# A minibinder against a septum formation family protein from Silanimonas sp.

The binder covers a patch of this Silanimonas sp. septum formation family protein where a strand lies among helices and loops. The surface offers aromatic and aliphatic side chains, accessible backbone groups and several acidic residues. The binder is a helical miniprotein of 79 residues. All structures and effects described here come from computation, not from experiment.

Target sequence: MSVRLLAPFAIALSLAACGAPNADGTEDVGVFDLAVGDCLIDDTSGEVSETVKIACDKPHLSEVYHLFDLPGGAFPESGVMDKAVEGGCLAAFESYVGLDYDSSEYVFTTLEPTPESWANGDQEVVCMLATQDGSKVTGSLRNAKR

Starting binder sequence: GLKELKKELEEYEDMVQKGRFKAASKAYVEKFVKIRVKEIDDVLENVEDEEEIEEKLEQYENAFEYLKRLFASELAKNQ

Structure prediction before any mutation:
């Protein structure tokens, strides 16, 4: 009677590469890793550190169209912040969409530094396109001209 | 009706513009109200069918409720 020992299974540890998408085609990303053209399906209202990216040809809530850094130093007063956001996000809106803000059917929202995040080195403003009624968009709004 | 809703939209925008809201929020509300006021004025001038008027009113009321929910957290910080 021959004793058959189980052959050792070769354990192939297949670790997913860093940045692999989720099974549903979404990708969790840090807000400091966002880039122009990224489409997001997550609500980015309030103070967030992560969000959810998706291919722009899938329905999405927002699209990153501009990012810029505020000048260093003390955390800006609200009037200074407001002028910087307007100067950065409104100018870039026309360049990206192909219509000025007042003529377009789209709106923008922002992620802005808070006093707490500023103290940790956050100076970035993220400008994002959205619809005025919260409906999803399919396709990029780059050069949409509406 | 539509005339009352128009007044409510204009009052809401005035409150937002005078309050402590982010610049992006003020710009959003300004566009929303501008578009809805123009649409309401067009309905008041051009639409005679009462059923269509009621459907538009409900649509605009629902959109305004969405807008108010969207900025409720910022509004609370102004209190």
């Amino acid at each position: 009677m021959s004793v058959r020992l189980l052959a050792p299974f070769a354990i192939a540890l297949s670790l997913a590469a860093c940045g692999a998408p989720n099974a549903d085609g979404t990708e969790d990303v840090g807000v400091f890793d966002l880039a122009v053209g990224d489409c997001l399906i997550d609500d980015t209202s309030g103070e967030v550190s992560e969000t959810v990216k998706i291919a722009c040809d899938k329905p999405h809530l927002s699209e990153v169209y501009h990012l810029f850094d505020l000048p260093g130093g003390a955390f800006p007063e609200s009037g200074v912040m407001d002028k910087a956001v307007e100067g950065g996000c409104l100018a870039a809106f026309e360049s990206y969409v192909g219509l000025d803000y007042d003529s377009s059917e789209y709106v923008f929202t922002t992620l802005e530094p808070t006093p707490e995040s500023w103290a940790n080195g956050d100076q970035e403003v993220v400008c994002m396109l959205a619809t005025q009624d919260g409906s999803k968009v399919t396709g990029s709004l780059r050069n949409a001209k509406r | 009706g539509l005339k009352e809703l128009k007044k409510e939209l204009e009052e809401y925008e005035d409150m937002v513009q005078k309050g402590r809201f982010k610049a992006a929020s003020k710009a959003y509300v300004e566009k929303f109200v501008k578009i809805r006021v123009k649409e309401i004025d067009d309905v008041l001038e051009n639409v005679e069918d009462e059923e269509e008027i009621e459907e538009k009113l409900e649509q605009y009321e629902n959109a305004f409720e969405y807008l108010k929910r969207l900025f409720a957290s910022e509004l609370a910080k102004n209190q």

At the start, the binder's second helix lies against the target strand from Val107 to Thr110 and the nearby Tyr101, while its third helix meets the target loop at Asp133 and Gly134. Each trial makes one or more swaps in the best binder so far, the incumbent, and is compared with it.

## The second helix along the target strand

Trial 1 makes p.Lys31Arg/p.Arg36Ala, and predicted affinity falls sharply. In the incumbent, Lys31 packs against target Tyr101 and Val107 and hydrogen-bonds to the backbone of Tyr101, Ser104 and Tyr106, while binder Arg36 only grazes target Gln132. The variant cannot be placed reliably. Arginine's broad guanidinium may fit poorly among backbone groups that suit a compact ammonium, although losing Arg36 could also matter.

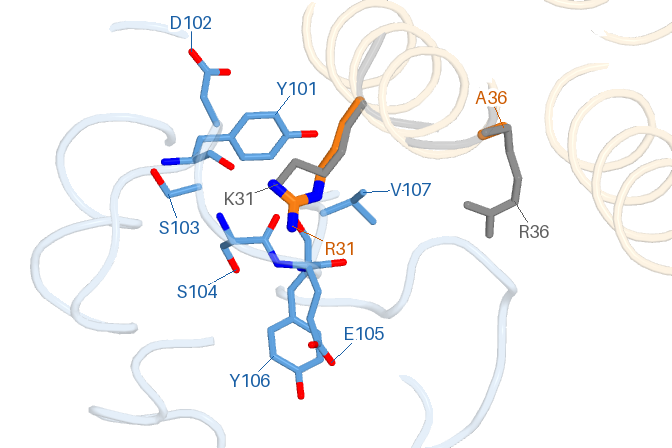
The p.Lys31Arg/p.Arg36Ala variant is laid onto the incumbent's pose, with old side chains gray, new ones orange and target residues, including Tyr101, Ser104 and Tyr106, blue. In every panel, a dashed line is a polar contact in that particular model; only those that persist from model to model count as bonds in the text.

With p.Tyr28Phe/p.Arg36Glu in trial 2, predicted affinity again decreases steeply. Binder Tyr28 rests on target Val107, Thr109 and Gln132 and hydrogen-bonds to the backbone of Thr131 and Gln132. Phenylalanine lacks the hydroxyl for those bonds, and Glu36 brings negative charge toward an acidic surface. No dependable pose emerges to show which change matters.

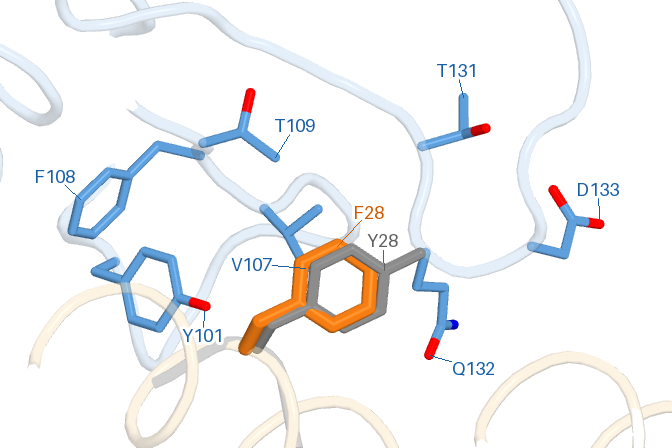
The p.Tyr28Phe swap is overlaid on the incumbent's pose beside target Val107, Thr109, Thr131 and Gln132.

Trial 3 introduces p.Tyr28Ser/p.Lys31Ile, with a large fall in predicted affinity. Serine gives up the ring that covers the target strand, and isoleucine's side chain cannot reproduce the lysine's hydrogen bonds. Either loss could explain why the binder finds no clear position.

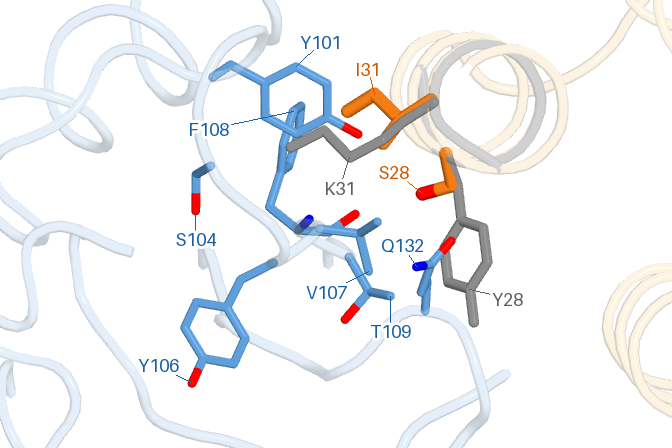
The p.Tyr28Ser/p.Lys31Ile swaps are superimposed on the incumbent's pose near target Tyr101, Val107 and Gln132.

In trial 4, p.Tyr28Phe/p.Lys34Arg, predicted affinity rises. Binder Phe28 loses the tyrosine's hydrogen bonds but keeps its packing on target Val107, Thr109 and Gln132, and its backbone bonds to target Tyr101. Binder Arg34 brushes target Asp102, where lysine had no steady partner. Elsewhere, binder Lys31 gains contact with target Gln132, Ala24 loses target Thr110, and Glu30 approaches the like-charged target Asp102.

Neither swap can be credited alone, but the hydroxyl appears dispensable, which casts suspicion on Glu36 in trial 2. Both swaps are carried forward.

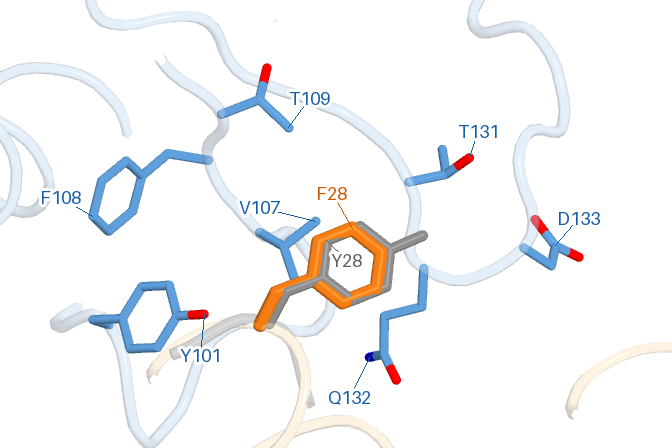
The p.Tyr28Phe swap is shown with target Tyr101, Val107, Thr109 and Gln132.

Trial 5 pairs p.Lys22Arg/p.Lys31Trp, and predicted affinity decreases greatly. In the incumbent, Lys22 reaches from the loop before the second helix to bond with the backbone of target Thr110. The variant has no trustworthy pose. A bulky indole seems a poor substitute for the slender, charged Lys31, though its effect is not separated from that of Arg22.

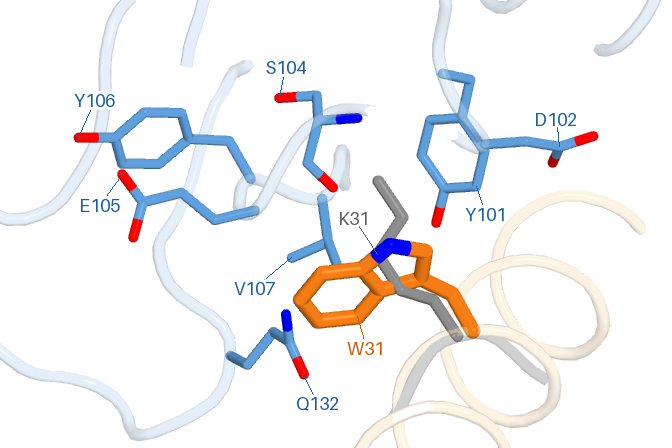
The p.Lys31Trp swap is laid onto the incumbent's pose among target Tyr101, Ser104, Tyr106 and Gln132.

The swaps of trial 6, p.Ala24Ser/p.Phe28Tyr, bring a decrease in predicted affinity. Binder Ser24 lies against target Phe108 as alanine does, and Tyr28 recovers its bonds to the backbone of target Thr131 and Gln132 while losing the one to Tyr101. Binder Lys22 also gains a salt bridge with target Glu112, and Arg34 a bond to the backbone of target Asp102. These added polar contacts may fail to repay the cost of stripping water from the new hydroxyls.

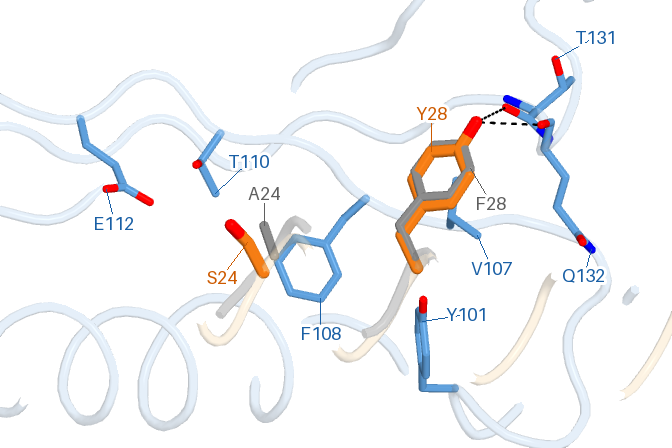
The p.Ala24Ser/p.Phe28Tyr swaps appear with target Phe108, Thr110, Thr131 and Gln132.

## The start of the second helix and its preceding loop

Trial 7 tests p.Ala23Arg/p.Arg34Asn, and predicted affinity falls far below the incumbent's. Binder Ala23 sits against Asp82, Val85 and Glu86 on a target helix. Arginine instead forms salt bridges with target Asp82 and Glu112 and a main-chain hydrogen bond with Thr110, while binder Asn34 has no lasting contact.

The pose shifts, taking binder Ala24 off target Phe108 and bringing binder Arg20 onto the target's Val31 and Phe32. The salt bridges may therefore come at the expense of the original fit.

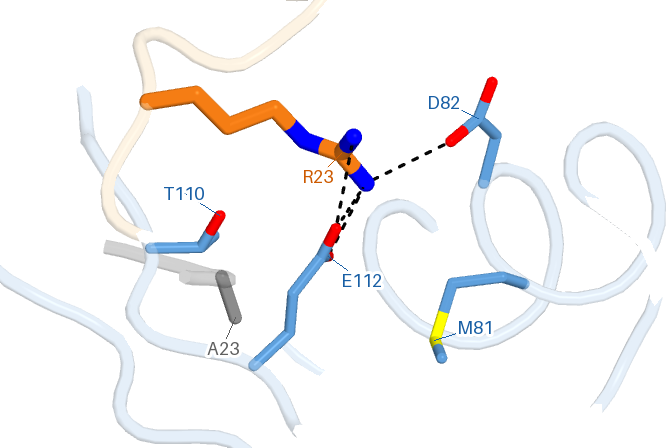
The p.Ala23Arg swap is shown near target Asp82, Thr110 and Glu112, with the old binder laid onto the new pose.

For p.Lys22Arg/p.Ala27Leu in trial 8, the decrease in predicted affinity is large. The incumbent's Ala27 nestles against target Tyr101 and bonds to it through its backbone, while its Lys22 holds the backbone of target Thr110. Both replacements add bulk, but without a reliable pose the cause stays open.

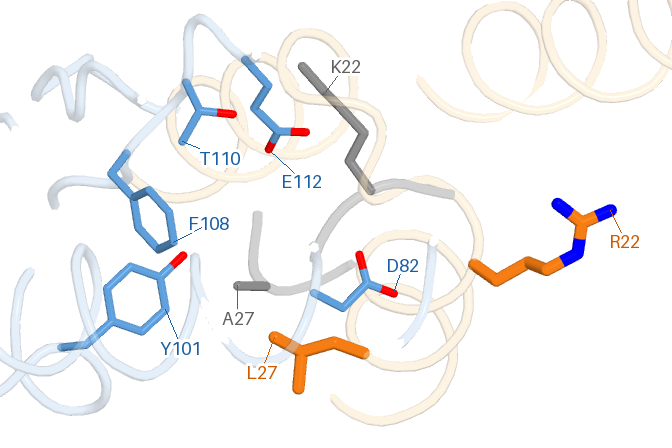
The p.Lys22Arg/p.Ala27Leu swaps are overlaid on the incumbent's pose near target Tyr101, Phe108, Thr110 and Glu112.

Trial 9 takes p.Ala27Leu alone, and predicted affinity falls steeply. The alanine's close contact with target Tyr101 gives way to an uncertain placement of the whole binder. Leucine is thus enough to cause the loss in this incumbent, perhaps because the surrounding side chains do not accommodate its extra volume.

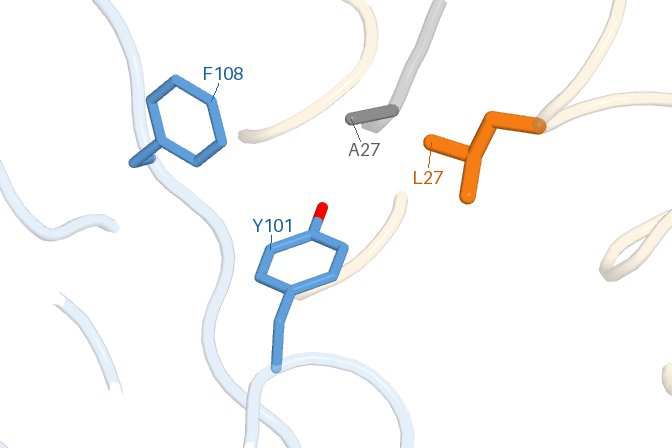
The p.Ala27Leu swap is superimposed on the incumbent's pose beside target Tyr101 and Phe108.

## The flanking helices and the central contact face

With p.Tyr66Lys/p.Leu70Tyr in trial 10, predicted affinity decreases sharply. On the binder's third helix, Tyr66 lies over target Asp133 and Gly134, and Leu70 skims target Ser45. The variant yields no convincing complex. Lysine could complement the aspartate's charge, but it lacks a flat face to lay against a glycine-containing loop, and the larger residue at position 70 may contribute too.

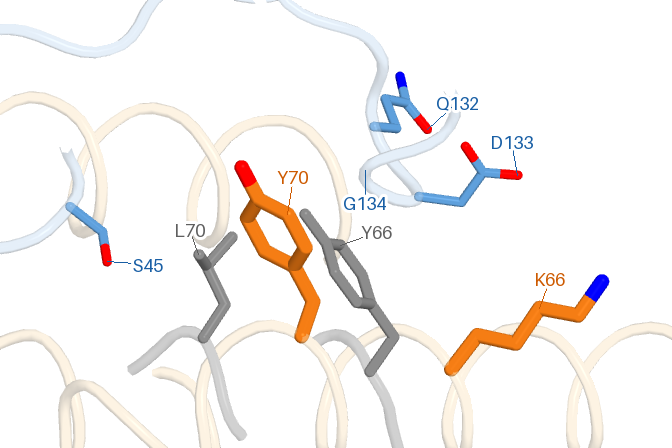
The p.Tyr66Lys/p.Leu70Tyr swaps are shown with target Ser45, Gln132, Asp133 and Gly134.

Trial 11 makes p.Phe28Leu/p.Tyr66Ser, and predicted affinity falls by a wide margin. Binder Leu28 still meets target Val107 but no longer covers Thr109 or Gln132, and binder Ser66 retains only a light touch on target Asp133. A new salt bridge from binder Arg34 to target Asp102, with added packing of Ala27 on target Phe108, apparently cannot replace the lost aromatic surface.

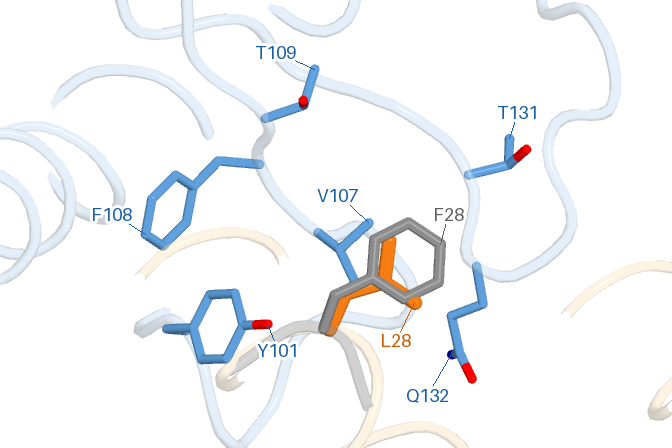
The p.Phe28Leu swap appears with target Tyr101, Val107, Thr109 and Gln132.

In trial 12, the single swap p.Leu67Val increases predicted affinity. Leu67, on the binder's third helix, has no persistent target contact, and valine only just reaches target Gln132. Binder Ala24 regains its packing on target Thr110, however, as does Lys31 on target Val107. The smaller side chain plausibly acts indirectly, letting the second helix settle against the strand. Val67 is kept.

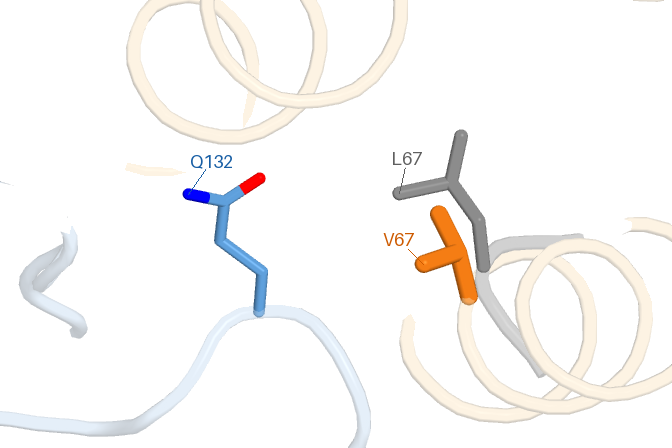
The p.Leu67Val swap is shown beside target Gln132.

Trial 13 combines p.Met15Ile/p.Ala27Leu, and predicted affinity rises. Binder Leu27 preserves the alanine's contacts with target Tyr101 and extends to Phe108, a hydrophobic pairing that suits leucine. Position 15, in the binder's first helix, has no steady target contact before or after, and binder Ala23 loses its packing on target Val85. Both swaps join the incumbent.

This variant differs from that of trial 9 only by Ile15 and Val67. One or both presumably adjust the binder so that leucine fits, although the contacts do not show how.

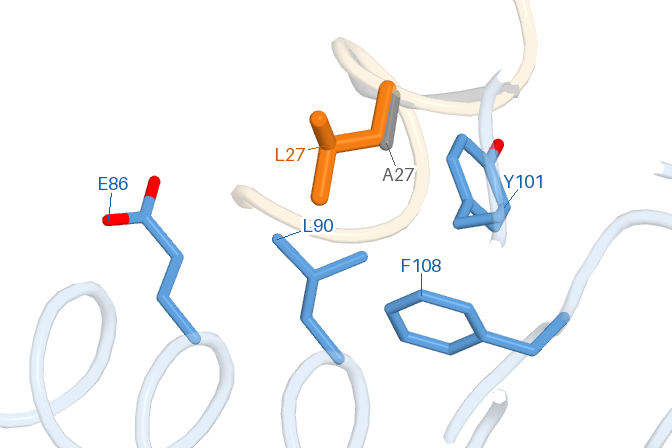
The p.Ala27Leu swap appears among target Glu86, Leu90, Tyr101 and Phe108.

## Around target Tyr101 and Gln132

Under p.Phe28Ala/p.Lys31Tyr in trial 14, predicted affinity decreases greatly. Alanine removes the ring spanning target Val107, Thr109 and Gln132, and tyrosine is unlikely to match the lysine's bonds to the backbone of target Tyr101, Ser104 and Tyr106. With both central contacts altered, no secure pose is found.

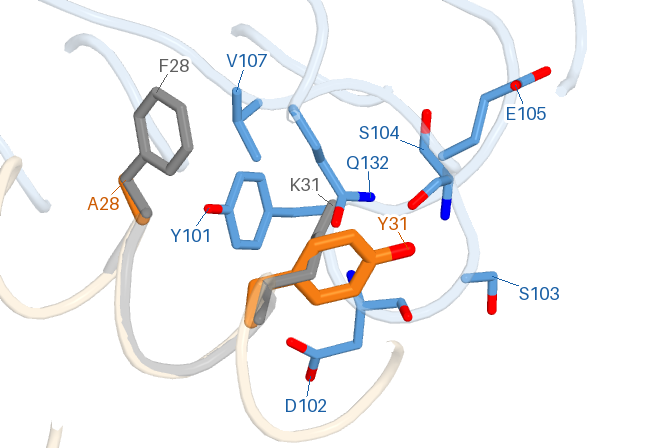
The p.Phe28Ala/p.Lys31Tyr swaps are laid onto the incumbent's pose near target Tyr101, Ser104, Val107 and Gln132.

Trial 15 introduces p.Phe32Asn/p.Tyr66Phe, with a steep fall in predicted affinity. Binder Phe32 packs against target Gln132, whereas asparagine hydrogen-bonds to it. Binder Phe66 keeps the tyrosine's packing on target Gln132, Asp133 and Gly134. Meanwhile binder Arg36 loses the hydrogen bond it now makes to target Gln132 in the incumbent, and Ala24 leaves target Thr110. The contacts point toward position 32, without excluding a role for the missing hydroxyl.

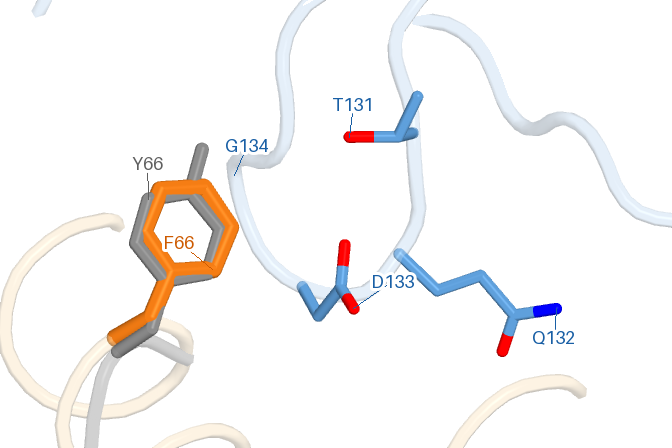
The p.Tyr66Phe swap is shown against target Thr131, Gln132, Asp133 and Gly134.

In trial 16, p.Ala23Gln/p.Lys31Ile, predicted affinity falls sharply. Binder Ala23 lies close against target Asp82, where glutamine may be too long, and Ile31 again lacks the ammonium that engages the target backbone. The modelled complex is too uncertain to apportion the loss.

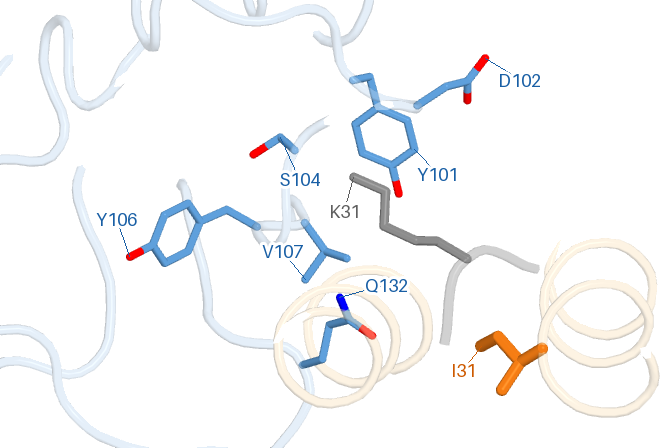
The p.Lys31Ile swap is overlaid on the incumbent's pose among target Tyr101, Ser104, Tyr106 and Val107.

Trial 17 applies p.Ala24Phe/p.Lys31Met, and predicted affinity decreases by a large amount. The methyl of binder Ala24 fits against target Phe108 and Thr110, where a phenyl ring would probably crowd the strand. Methionine resembles Lys31 in shape but cannot donate its hydrogen bonds. The variant has no well-defined placement.

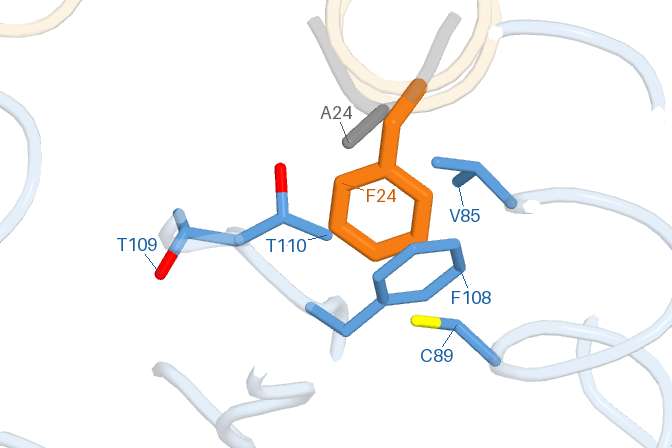
The p.Ala24Phe swap is superimposed on the incumbent's pose near target Val85, Phe108 and Thr110.

With p.Phe32Leu/p.Ile35Val in trial 18, predicted affinity falls steeply. Binder Leu32 scarcely reaches target Gln132, on which phenylalanine packs, while position 35 touches it lightly either way. Binder Arg36 loses its bond to Gln132, Lys22 trades the backbone of target Thr110 for a salt bridge with Glu112, and binder Ala23 and Leu27 pick up target Glu86. Together with trial 15, this suggests that the Phe32 ring helps seat the helix, though neither trial isolates it.

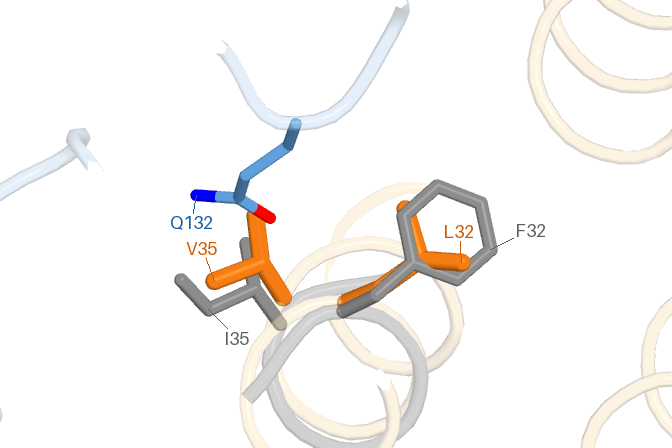
The p.Phe32Leu/p.Ile35Val swaps appear beside target Gln132.

## The interface as a whole

The best design is that of trial 13, whose predicted affinity is far above that of the start and whose interface is modelled with confidence. It carries p.Met15Ile/p.Ala27Leu/p.Tyr28Phe/p.Lys34Arg/p.Leu67Val.

Final binder sequence: GLKELKKELEEYEDIVQKGRFKAASKLFVEKFVRIRVKEIDDVLENVEDEEEIEEKLEQYENAFEYVKRLFASELAKNQ

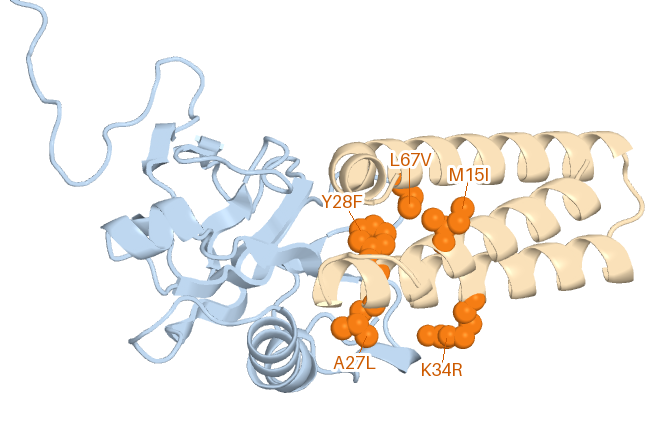
The whole final complex shows the target in pale blue and the binder in pale orange, with side chains that differ from the start as orange spheres.

The predictions favor a helix seated closely on the target strand, with a lysine at binder position 31 bonding to the backbone of target Tyr101, Ser104 and Tyr106. Every replacement of that lysine fares badly, although each comes with a second swap. They also favor aromatic rings on the binder: Phe28 across target Val107, Thr109 and Gln132, Phe32 on Gln132, and Tyr66 over the target loop from Gln132 to Gly134. Binder Lys22 and Arg36 supply flanking hydrogen bonds to target Thr110 and Gln132.

Small side chains are preferred at binder positions 23 and 24. Leucine at 27 suits target Tyr101 and Phe108, but is favored only in the design that also has Ile15 and Val67, so residues with little or no target contact deserve attention too. The predictions argue against shrinking the aromatic side chains, adding bulk at 23 or 24, and trading close packing for salt bridges, however inviting the target's acidic residues look.